A nanobody on the wing and helices of a PadR family regulator

The surface this nanobody covers is a mixed one: parts of several helices, a pair of neighbouring strand segments, and the loops that join them. It belongs to a PadR family transcriptional regulator from a Gemmatimonadota bacterium, one of a family of DNA-binding proteins built around a winged helix; the chain here may be a single domain of it. Everything said below about structure and binding is a plausible estimate computed by a structure prediction model, and none of it has been measured.

The target sequence: MGKYLLGEFEHLVLLTIIRLGDSAYGVSITNDLTAQTGKEVAQAATYLTLRRLEEKGWITGSAGEATAKRGGRVKRYYRITHAGLARVKESRDTLLSMWSGIGEQLS

The starting nanobody: EVQLVESGGGLVQPGGSLRLSCAASGSISSFNYLAWYRQAPGKGRELVAGITSSGSTNYADSVKGRFTISRDNAKNTLYLQMNSLRPEDTAVYYCAFEKASRRSYVSTQYWGQGTLVTVSS

Computed backbone of the complex, before any changes:
Amino acid sequence: MGKYLLGEFEHLVLLTIIRLGDSAYGVSITNDLTAQTGKEVAQAATYLTLRRLEEKGWITGSAGEATAKRGGRVKRYYRITHAGLARVKESRDTLLSMWSGIGEQLS
Amino acid sequence: EVQLVESGGGLVQPGGSLRLSCAASGSISSFNYLAWYRQAPGKGRELVAGITSSGSTNYADSVKGRFTISRDNAKNTLYLQMNSLRPEDTAVYYCAFEKASRRSYVSTQYWGQGTLVTVSS
Repeated sequence: MGKYLLGEFEHLVLLTIIRLGDSAYGVSITNDLTAQTGKEVAQAATYLTLRRLEEKGWITGSAGEATAKRGGRVKRYYRITHAGLARVKESRDTLLSMWSGIGEQLS
Repeated sequence: EVQLVESGGGLVQPGGSLRLSCAASGSISSFNYLAWYRQAPGKGRELVAGITSSGSTNYADSVKGRFTISRDNAKNTLYLQMNSLRPEDTAVYYCAFEKASRRSYVSTQYWGQGTLVTVSS
């Protein structure tokens, strides 16, 4: 098996894209990661990870509409691909399998 | 909305080569990810190779160094060059194209009907 798990941050970014639905763009992804993990997340780390995920074909980006705000900038919105979704599910299932039978040890 | 038609499958001896084509009814440059999958009898469908709109490629470990994915935007065709074929490569091969969806967190995926590759041994 040449592939076993997503990197931890890649996994979290993909889950955040799923959570945010049609509102997933660089700033909103970083903000949601910070809120959900309780850890400061650098915007640059998010952008580098989004680039890597897109290059792997696991997410796709498209230009969004300009904001209603005057002079607003066009945001790049992200969607997970079916290839990315399969990768997330595979990683989840592997982790759940490894968690199996150790819950009592952690309680 | 887009129709995909695979061709180039057939019967080939071990060690032989085949080139699969996936012709699209519309522009393939509008898609973000183009891929080949395969399904052997009694098994699930597995990713074989993919290529992004930027040209980045990925391959299943079982085919690395033997298969090459490529695309021709002018002909709206995706290709899979398969060299050094083995009996375990026997499967129905499908192309699948994905592009961003306005309605869902997941992209829209389109499938072809498949082309059979048989490697006799």

Residues are numbered straight along each chain, not by an antibody scheme. On the target, the helices contribute greasy Ile18 and Leu85, acidic Glu54 and Glu55, and also Lys56, His82 and Ala83. The strands bring Thr60, Gly61 and Ser62 on one side and Tyr77, Tyr78, Arg79 and Ile80 on the other. Lys3, Gly21, Asp22, Gly57 and Thr81 lie in loops. The starting nanobody meets this surface with all three CDRs. Asn32 and Tyr33 of CDR1 lie against Thr60 and Gly57, Thr52 and Ser56 of CDR2 lie against Glu55, and CDR3 runs along Arg79, Ile80, Thr81 and His82, partly through its own backbone.

The first mutant is Y33L/S56R/V106Y, with one edit in each CDR. In the working design, Tyr33 rests on target Gly57, Ser56 on Glu55, and Val106 on Ile80 and His82. The mutant ranks worse, and the working design stays as it is. The model cannot place any of the three new side chains with confidence. Replacing compact Val106 with a large ring may crowd the site, but the three edits cannot be told apart.

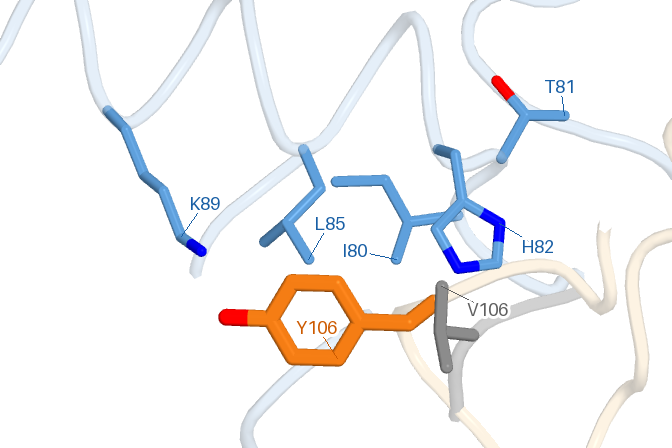
V106Y, with the old side chain in gray, the new one in orange and target residues Ile80, Thr81, His82, Leu85 and Lys89 in blue, laid onto the earlier design's pose. Throughout, dashed lines are the polar contacts of just the one model drawn; the text follows the consensus of the predictions, so the two can differ.

Next comes Y33D/T52N/S104D. Tyr33 and Thr52 touch Gly57 and Glu55 of the target, while Ser104, in CDR3, hydrogen-bonds to Arg79 through its backbone. This combination also ranks worse and is dropped. None of the new side chains has a pose to rely on. Asp33 brings a negative charge to a part of the surface that already holds acidic Glu55, which may be part of the cost.

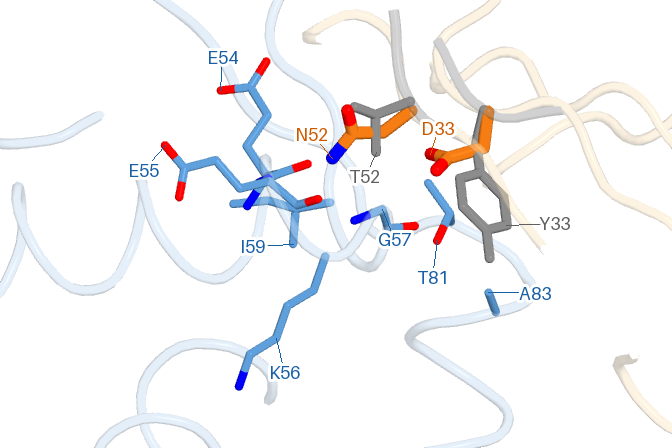
Y33D and T52N laid onto the earlier design's pose, near target residues Glu54, Glu55, Lys56, Gly57, Ile59, Thr81 and Ala83.

S101D is a single edit in CDR3, where the backbone of Ser101 hydrogen-bonds to target Arg79. The mutant ranks about level with the working design, which is kept. The aspartate's own position is uncertain. As the serine works through its backbone, the identity of the side chain may matter little here.

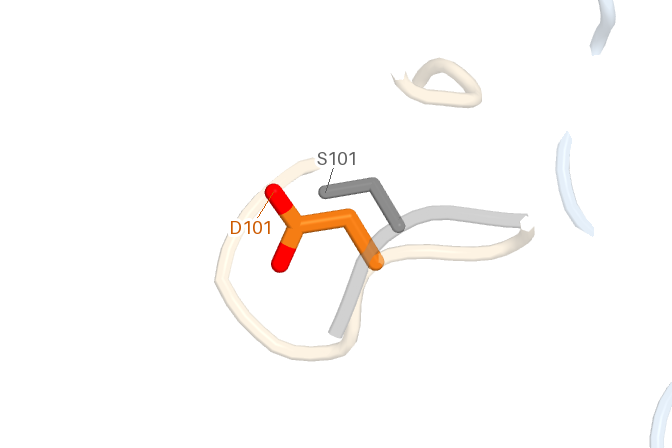
S101D in close-up, with no target residue close enough to be drawn.

The mutant Y33H/Y105Q/S107G changes Tyr33 again, along with two CDR3 residues. Tyr105 packs against Ile18 and Ile80 and pairs backbone to backbone with Ile80. Ser107 makes a similar backbone pairing with Ile80, and its backbone also bonds to His82. Together the edits are expected to hurt, and they are not kept. The new side chains are not confidently placed. Polar glutamine is a poor match for two isoleucines, a likely contributor though not an isolated one.

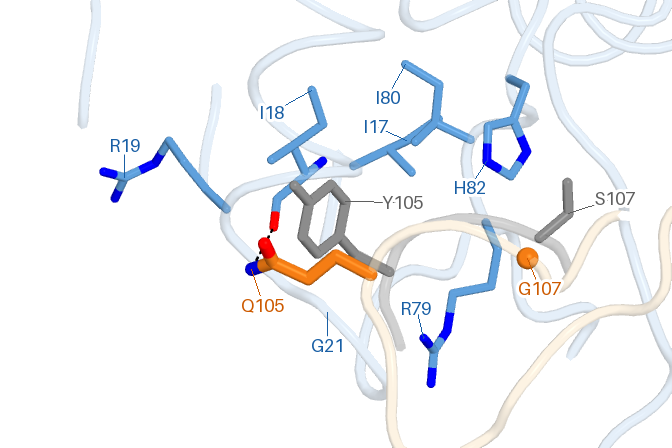
Y105Q and S107G, with target residues Ile17, Ile18, Arg19, Gly21, Arg79, Ile80 and His82.

S104N alters only Ser104, whose backbone reaches Arg79 of the target. There is no real difference in rank, so the working design stands. The model is unsure where the asparagine goes, and once more a contact made by the backbone may explain the indifference to the side chain.

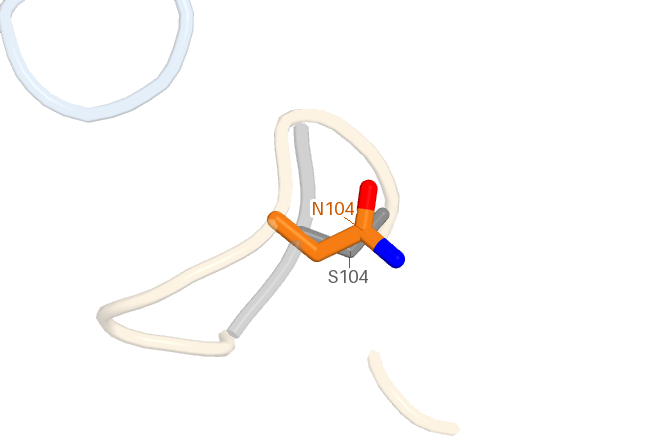
S104N in close-up, with no target residue close enough to be drawn.

In Y33M/Y105W/S107E, the same three positions change together: Tyr33 over Gly57, Tyr105 against Ile18 and Ile80, and Ser107 with its backbone bonds to Ile80 and His82. The mutant ranks worse and goes no further. No confident contacts replace the old ones. A longer, charged glutamate in place of small Ser107 is one candidate for the trouble, but nothing here separates it from its companions.

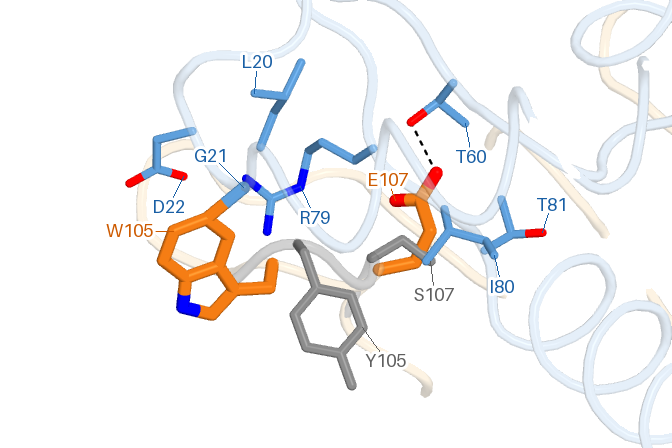
S107E and Y105W, with target residues Leu20, Gly21, Asp22, Thr60, Arg79, Ile80 and Thr81.

A100M sits in the middle of CDR3, where Ala100 only grazes Thr60, Ser62 and Arg79 on the target's strands. This mutant ranks better, and A100M is carried forward. Met100 now lies against Ser62, Tyr77, Tyr78 and Arg79. The likely reason is size: a long, flexible, greasy side chain covers strand surface that alanine is too short to use.

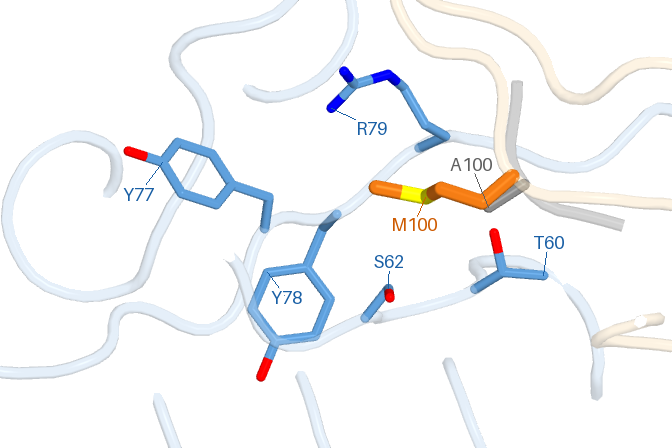
A100M, with target residues Thr60, Ser62, Tyr77, Tyr78 and Arg79.

Q109R falls at the far end of CDR3, where Gln109 packs on target His82. It ranks worse, so glutamine remains. The arginine has no dependable pose. A longer side chain with a full positive charge may simply sit less comfortably beside the histidine than neutral glutamine does.

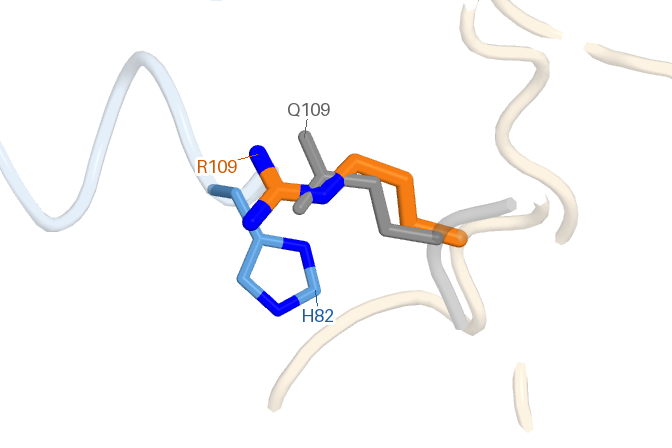
Q109R, with target residue His82.

The mutant S101N/S107R/Q109N spreads three edits along CDR3. Ser101 bonds to Arg79 through its backbone, Ser107 to Ile80 and His82 in the same way, and Gln109 packs on His82. The set ranks worse and is left behind. The model commits to no pose for the replacements. Arg107 puts a bulky positive charge where a small neutral residue was, which may hurt, though the other two edits could share the blame.

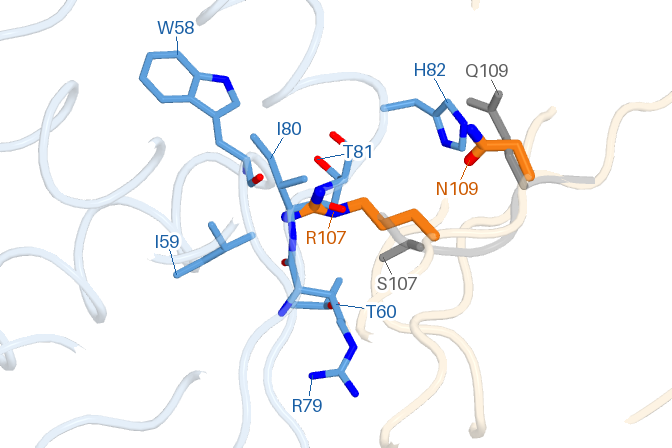
S107R and Q109N laid onto the earlier design's pose, near target residues Trp58, Ile59, Thr60, Arg79, Ile80, Thr81 and His82.

E98Q is a small change at the start of CDR3. The side chain of Glu98 packs on Thr81 and His82 and hydrogen-bonds to both the backbone and the side chain of His82. The mutant ranks far worse, and glutamate stays. Glutamine is nearly the same size, but its pose is not trusted. The main difference is the lost negative charge, so that charge probably matters beside the histidine.

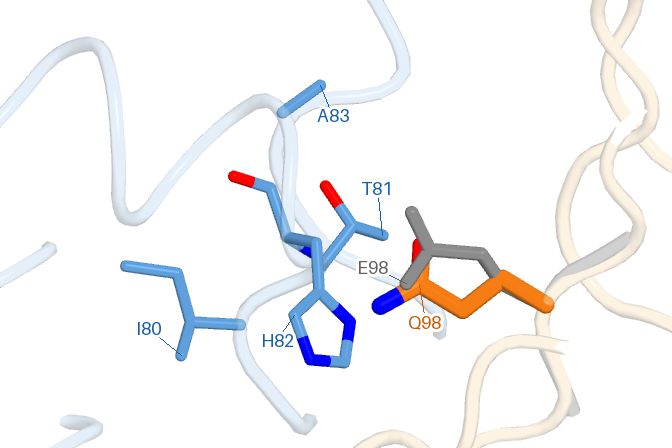
E98Q laid onto the earlier design's pose, near target residues Ile80, Thr81, His82 and Ala83.

Y105W now appears alone, on the design that carries Met100. Tyr105 packs on Ile18 and Ile80 and shares a backbone pairing with Ile80. The mutant ranks far better, and Y105W joins the working design. Trp105 keeps both isoleucines and adds Leu85, consistent with a larger aromatic face suiting a greasy patch. Elsewhere, Thr52 gains packing on Glu55, Glu98 a side-chain bond to the backbone of Ala83, and Met100 contact with Thr60. The same tryptophan sat in an earlier mutant that ranked worse, so its companions there, or the lack of Met100, probably held it back.

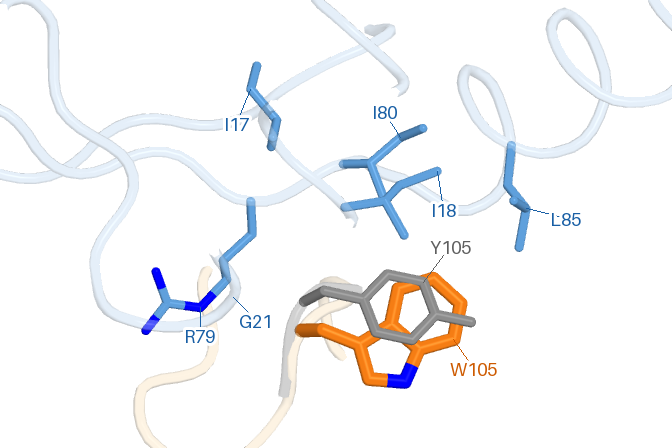
Y105W, with target residues Ile17, Ile18, Gly21, Arg79, Ile80 and Leu85.

Y33W puts a tryptophan in CDR1, where Tyr33 packs on Gly57 and Ala83 of the target. It ranks far worse, and tyrosine is retained. No reliable pose emerges for the larger ring. Gly57 and Ala83 are both small, and the space beside them may fit tyrosine but not a bulkier aromatic.

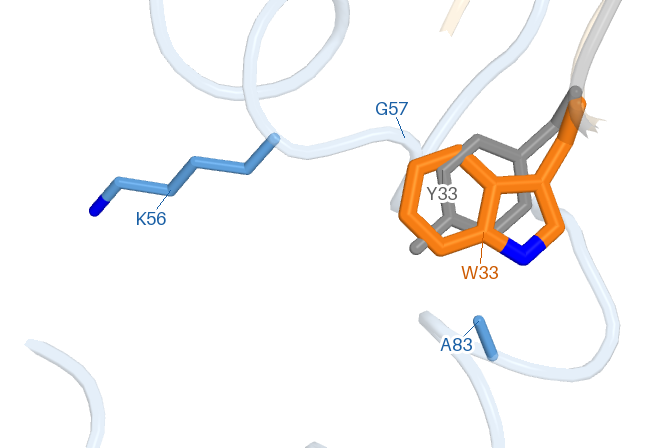
Y33W laid onto the earlier design's pose, near target residues Lys56, Gly57 and Ala83.

R103S edits a CDR3 residue that has no lasting contact with the target. The result is a tie, and the working design keeps its arginine. Ser103 has no lasting contact either, which fits the flat outcome. Thr52 does lose its packing on Glu55, apparently at little cost.

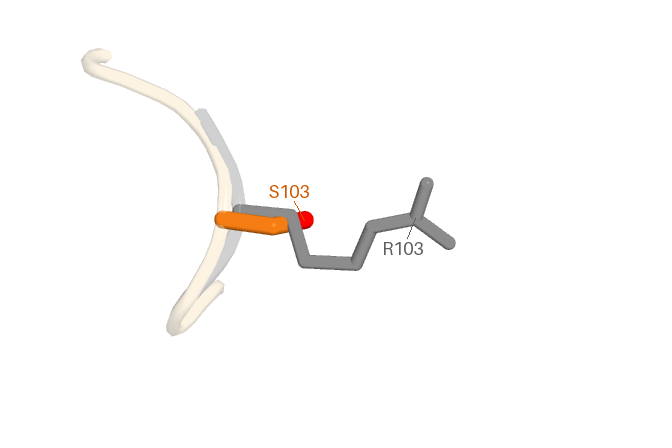
R103S in close-up, with no target residue close enough to be drawn.

M100A returns position 100 to the starting alanine, now with Trp105 in place. Met100 packs on Thr60, Ser62, Tyr77, Tyr78 and Arg79. The mutant ranks worse, and methionine stays. Ala100 manages only a glancing touch on Thr60 and Ser62. Lost greasy surface is the simplest explanation, and it agrees with the gain seen when the methionine first came in.

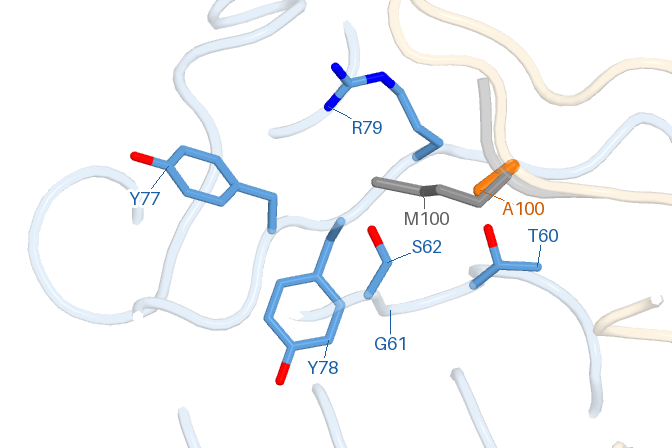
M100A, with target residues Thr60, Gly61, Ser62, Tyr77, Tyr78 and Arg79.

T52R changes the CDR2 residue that packs on target Glu55. It ranks far worse, and threonine is kept. One might expect arginine to pair well with glutamate, yet the model finds no pose it can stand behind. The bulk of arginine may be the problem, but the contacts do not settle the matter.

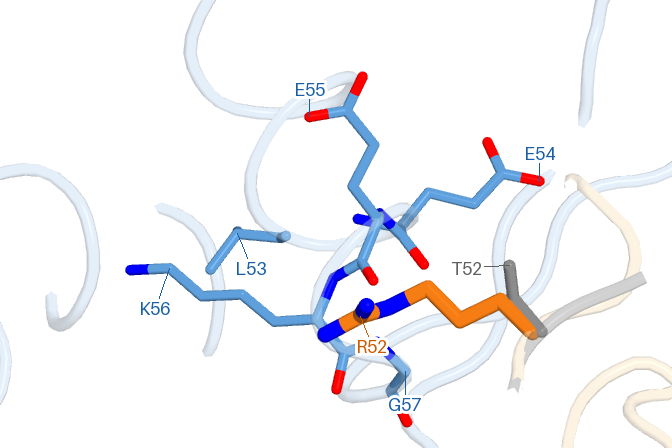
T52R laid onto the earlier design's pose, near target residues Leu53, Glu54, Glu55, Lys56 and Gly57.

L34M/S56F/S101F combines a CDR1 residue with no steady target contact, a CDR2 serine resting on Glu55, and the CDR3 serine whose backbone bonds to Arg79. The mutant ranks far worse and is discarded. Phe56 still packs on Glu55, while Phe101 hardly meets Arg79. Further away, Thr52 leaves Glu55, Glu98 loses its bond to the Ala83 backbone, and Val106 loses His82. A large greasy ring beside acidic Glu55 is a plausible fault, but the edits came as a set.

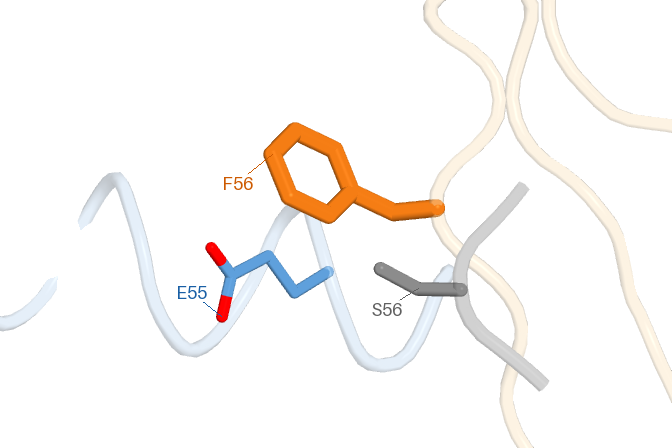
S56F, with target residue Glu55.

Q109R appears again, this time on the design with both Met100 and Trp105. Gln109 still packs on His82. The mutant ranks worse, as it did before, and is not kept. Arg109 does pack on His82 this time, so lost contact there is not the answer; the added positive charge remains a possible reason. Met100 also loses its hold on Tyr78.

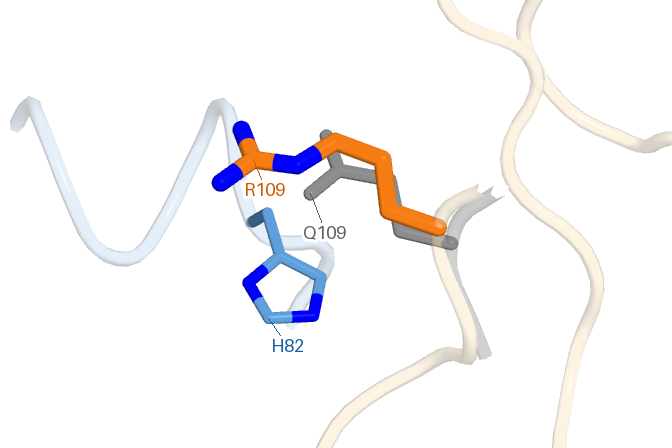
Q109R on the later design, with target residue His82.

S101F/R103S/S107T makes three CDR3 edits. Ser101 offers a backbone bond to Arg79, Arg103 has no steady contact, and Ser107 packs on Thr81 while its backbone bonds to Ile80 and His82. The mutant ranks better, and all three edits are carried forward. Thr107 keeps everything the serine had, and its side chain adds a bond to the backbone of His82. Phe101 only skims Arg79, but the backbone of neighbouring Arg102 now bonds to it. Thr52 loses Glu55 and Met100 loses Tyr78. The extra bond from Thr107 may explain the gain, though S101F cannot be ruled out; R103S alone made no difference earlier.

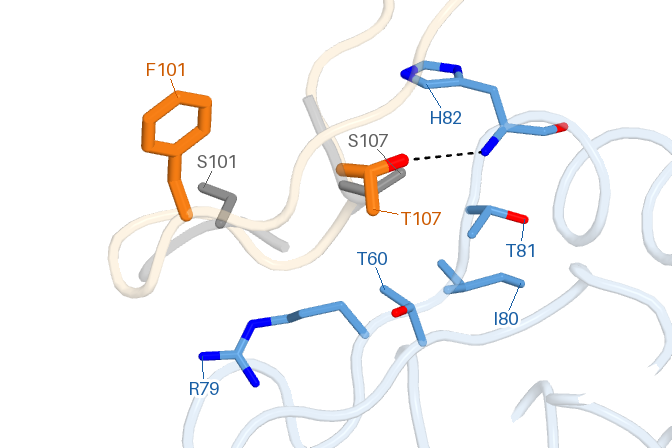
S107T and S101F, with target residues Thr60, Arg79, Ile80, Thr81 and His82.

N58P/S104Y/V106N touches CDR2 once and CDR3 twice. The side chain of Asn58 hydrogen-bonds to the backbone of Lys56, the backbone of Ser104 bonds to Arg79, and Val106 packs on Ile80 and His82. The mutant ranks far worse and is set aside. None of the new side chains is placed with confidence. Proline has no side-chain group that could replace the asparagine's hydrogen bond, a probable loss, but the other edits may weigh as much.

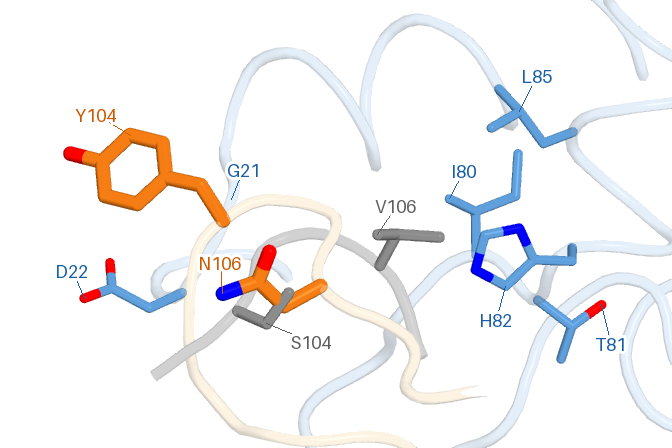
V106N and S104Y laid onto the earlier design's pose, near target residues Gly21, Asp22, Ile80, Thr81, His82 and Leu85.

The best design overall is therefore the starting nanobody with A100M, Y105W, S101F, R103S and S107T. It ranks far better than the start, and the model is moderately confident in its interface.

The final nanobody: EVQLVESGGGLVQPGGSLRLSCAASGSISSFNYLAWYRQAPGKGRELVAGITSSGSTNYADSVKGRFTISRDNAKNTLYLQMNSLRPEDTAVYYCAFEKMFRSSWVTTQYWGQGTLVTVSS

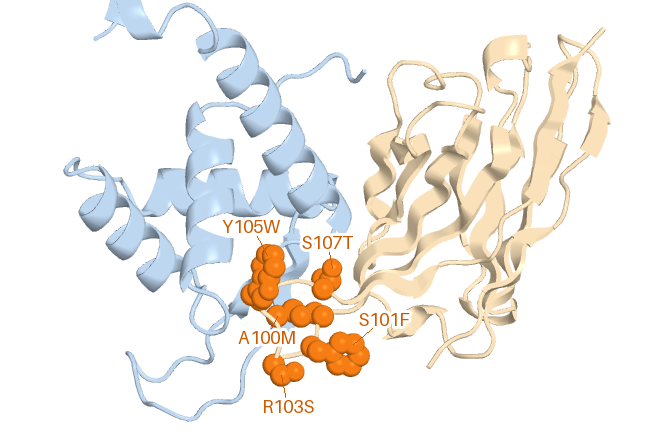
The whole final complex, with the target in pale blue, the nanobody in pale orange and the side chains that differ from the start as orange spheres.

What the predictions favor on this target is a CDR3 that matches greasy to greasy and keeps its polar contacts around His82. Position 105 wants a large aromatic: tryptophan over Ile18, Ile80 and Leu85 is the clearest gain, while glutamine did poorly in company. Position 100 wants a long greasy side chain against the strands, and methionine is supported both by its arrival and by its removal. Position 98 wants glutamate, since even glutamine is expected to hurt badly. Position 109 is better left as glutamine than made arginine.

At position 107 a small residue able to hydrogen-bond looks best. Threonine came in with a gain, and glycine, glutamate and arginine all came in with losses, but always alongside other edits. Val106 is probably best left small and greasy, again on combined evidence only. Positions 101 and 104 bond to Arg79 through the backbone and tolerate at least some changes of side chain, and position 103 is free to be arginine or serine.

In CDR1, Tyr33 fits well beside Gly57 and Ala83. Tryptophan alone is expected to hurt badly, and every smaller replacement appeared in a mutant that ranked worse. In CDR2, arginine at position 52 is to be avoided, even though Thr52's own contact with Glu55 seems dispensable. Ser56 and Asn58 are safest unchanged, since their replacements appeared only in mutants that lost ground. In general, the predictions warn against adding bulk or charge where a small or neutral side chain already fits, and they reward added greasy surface where the target offers isoleucine, leucine and tyrosine to cover.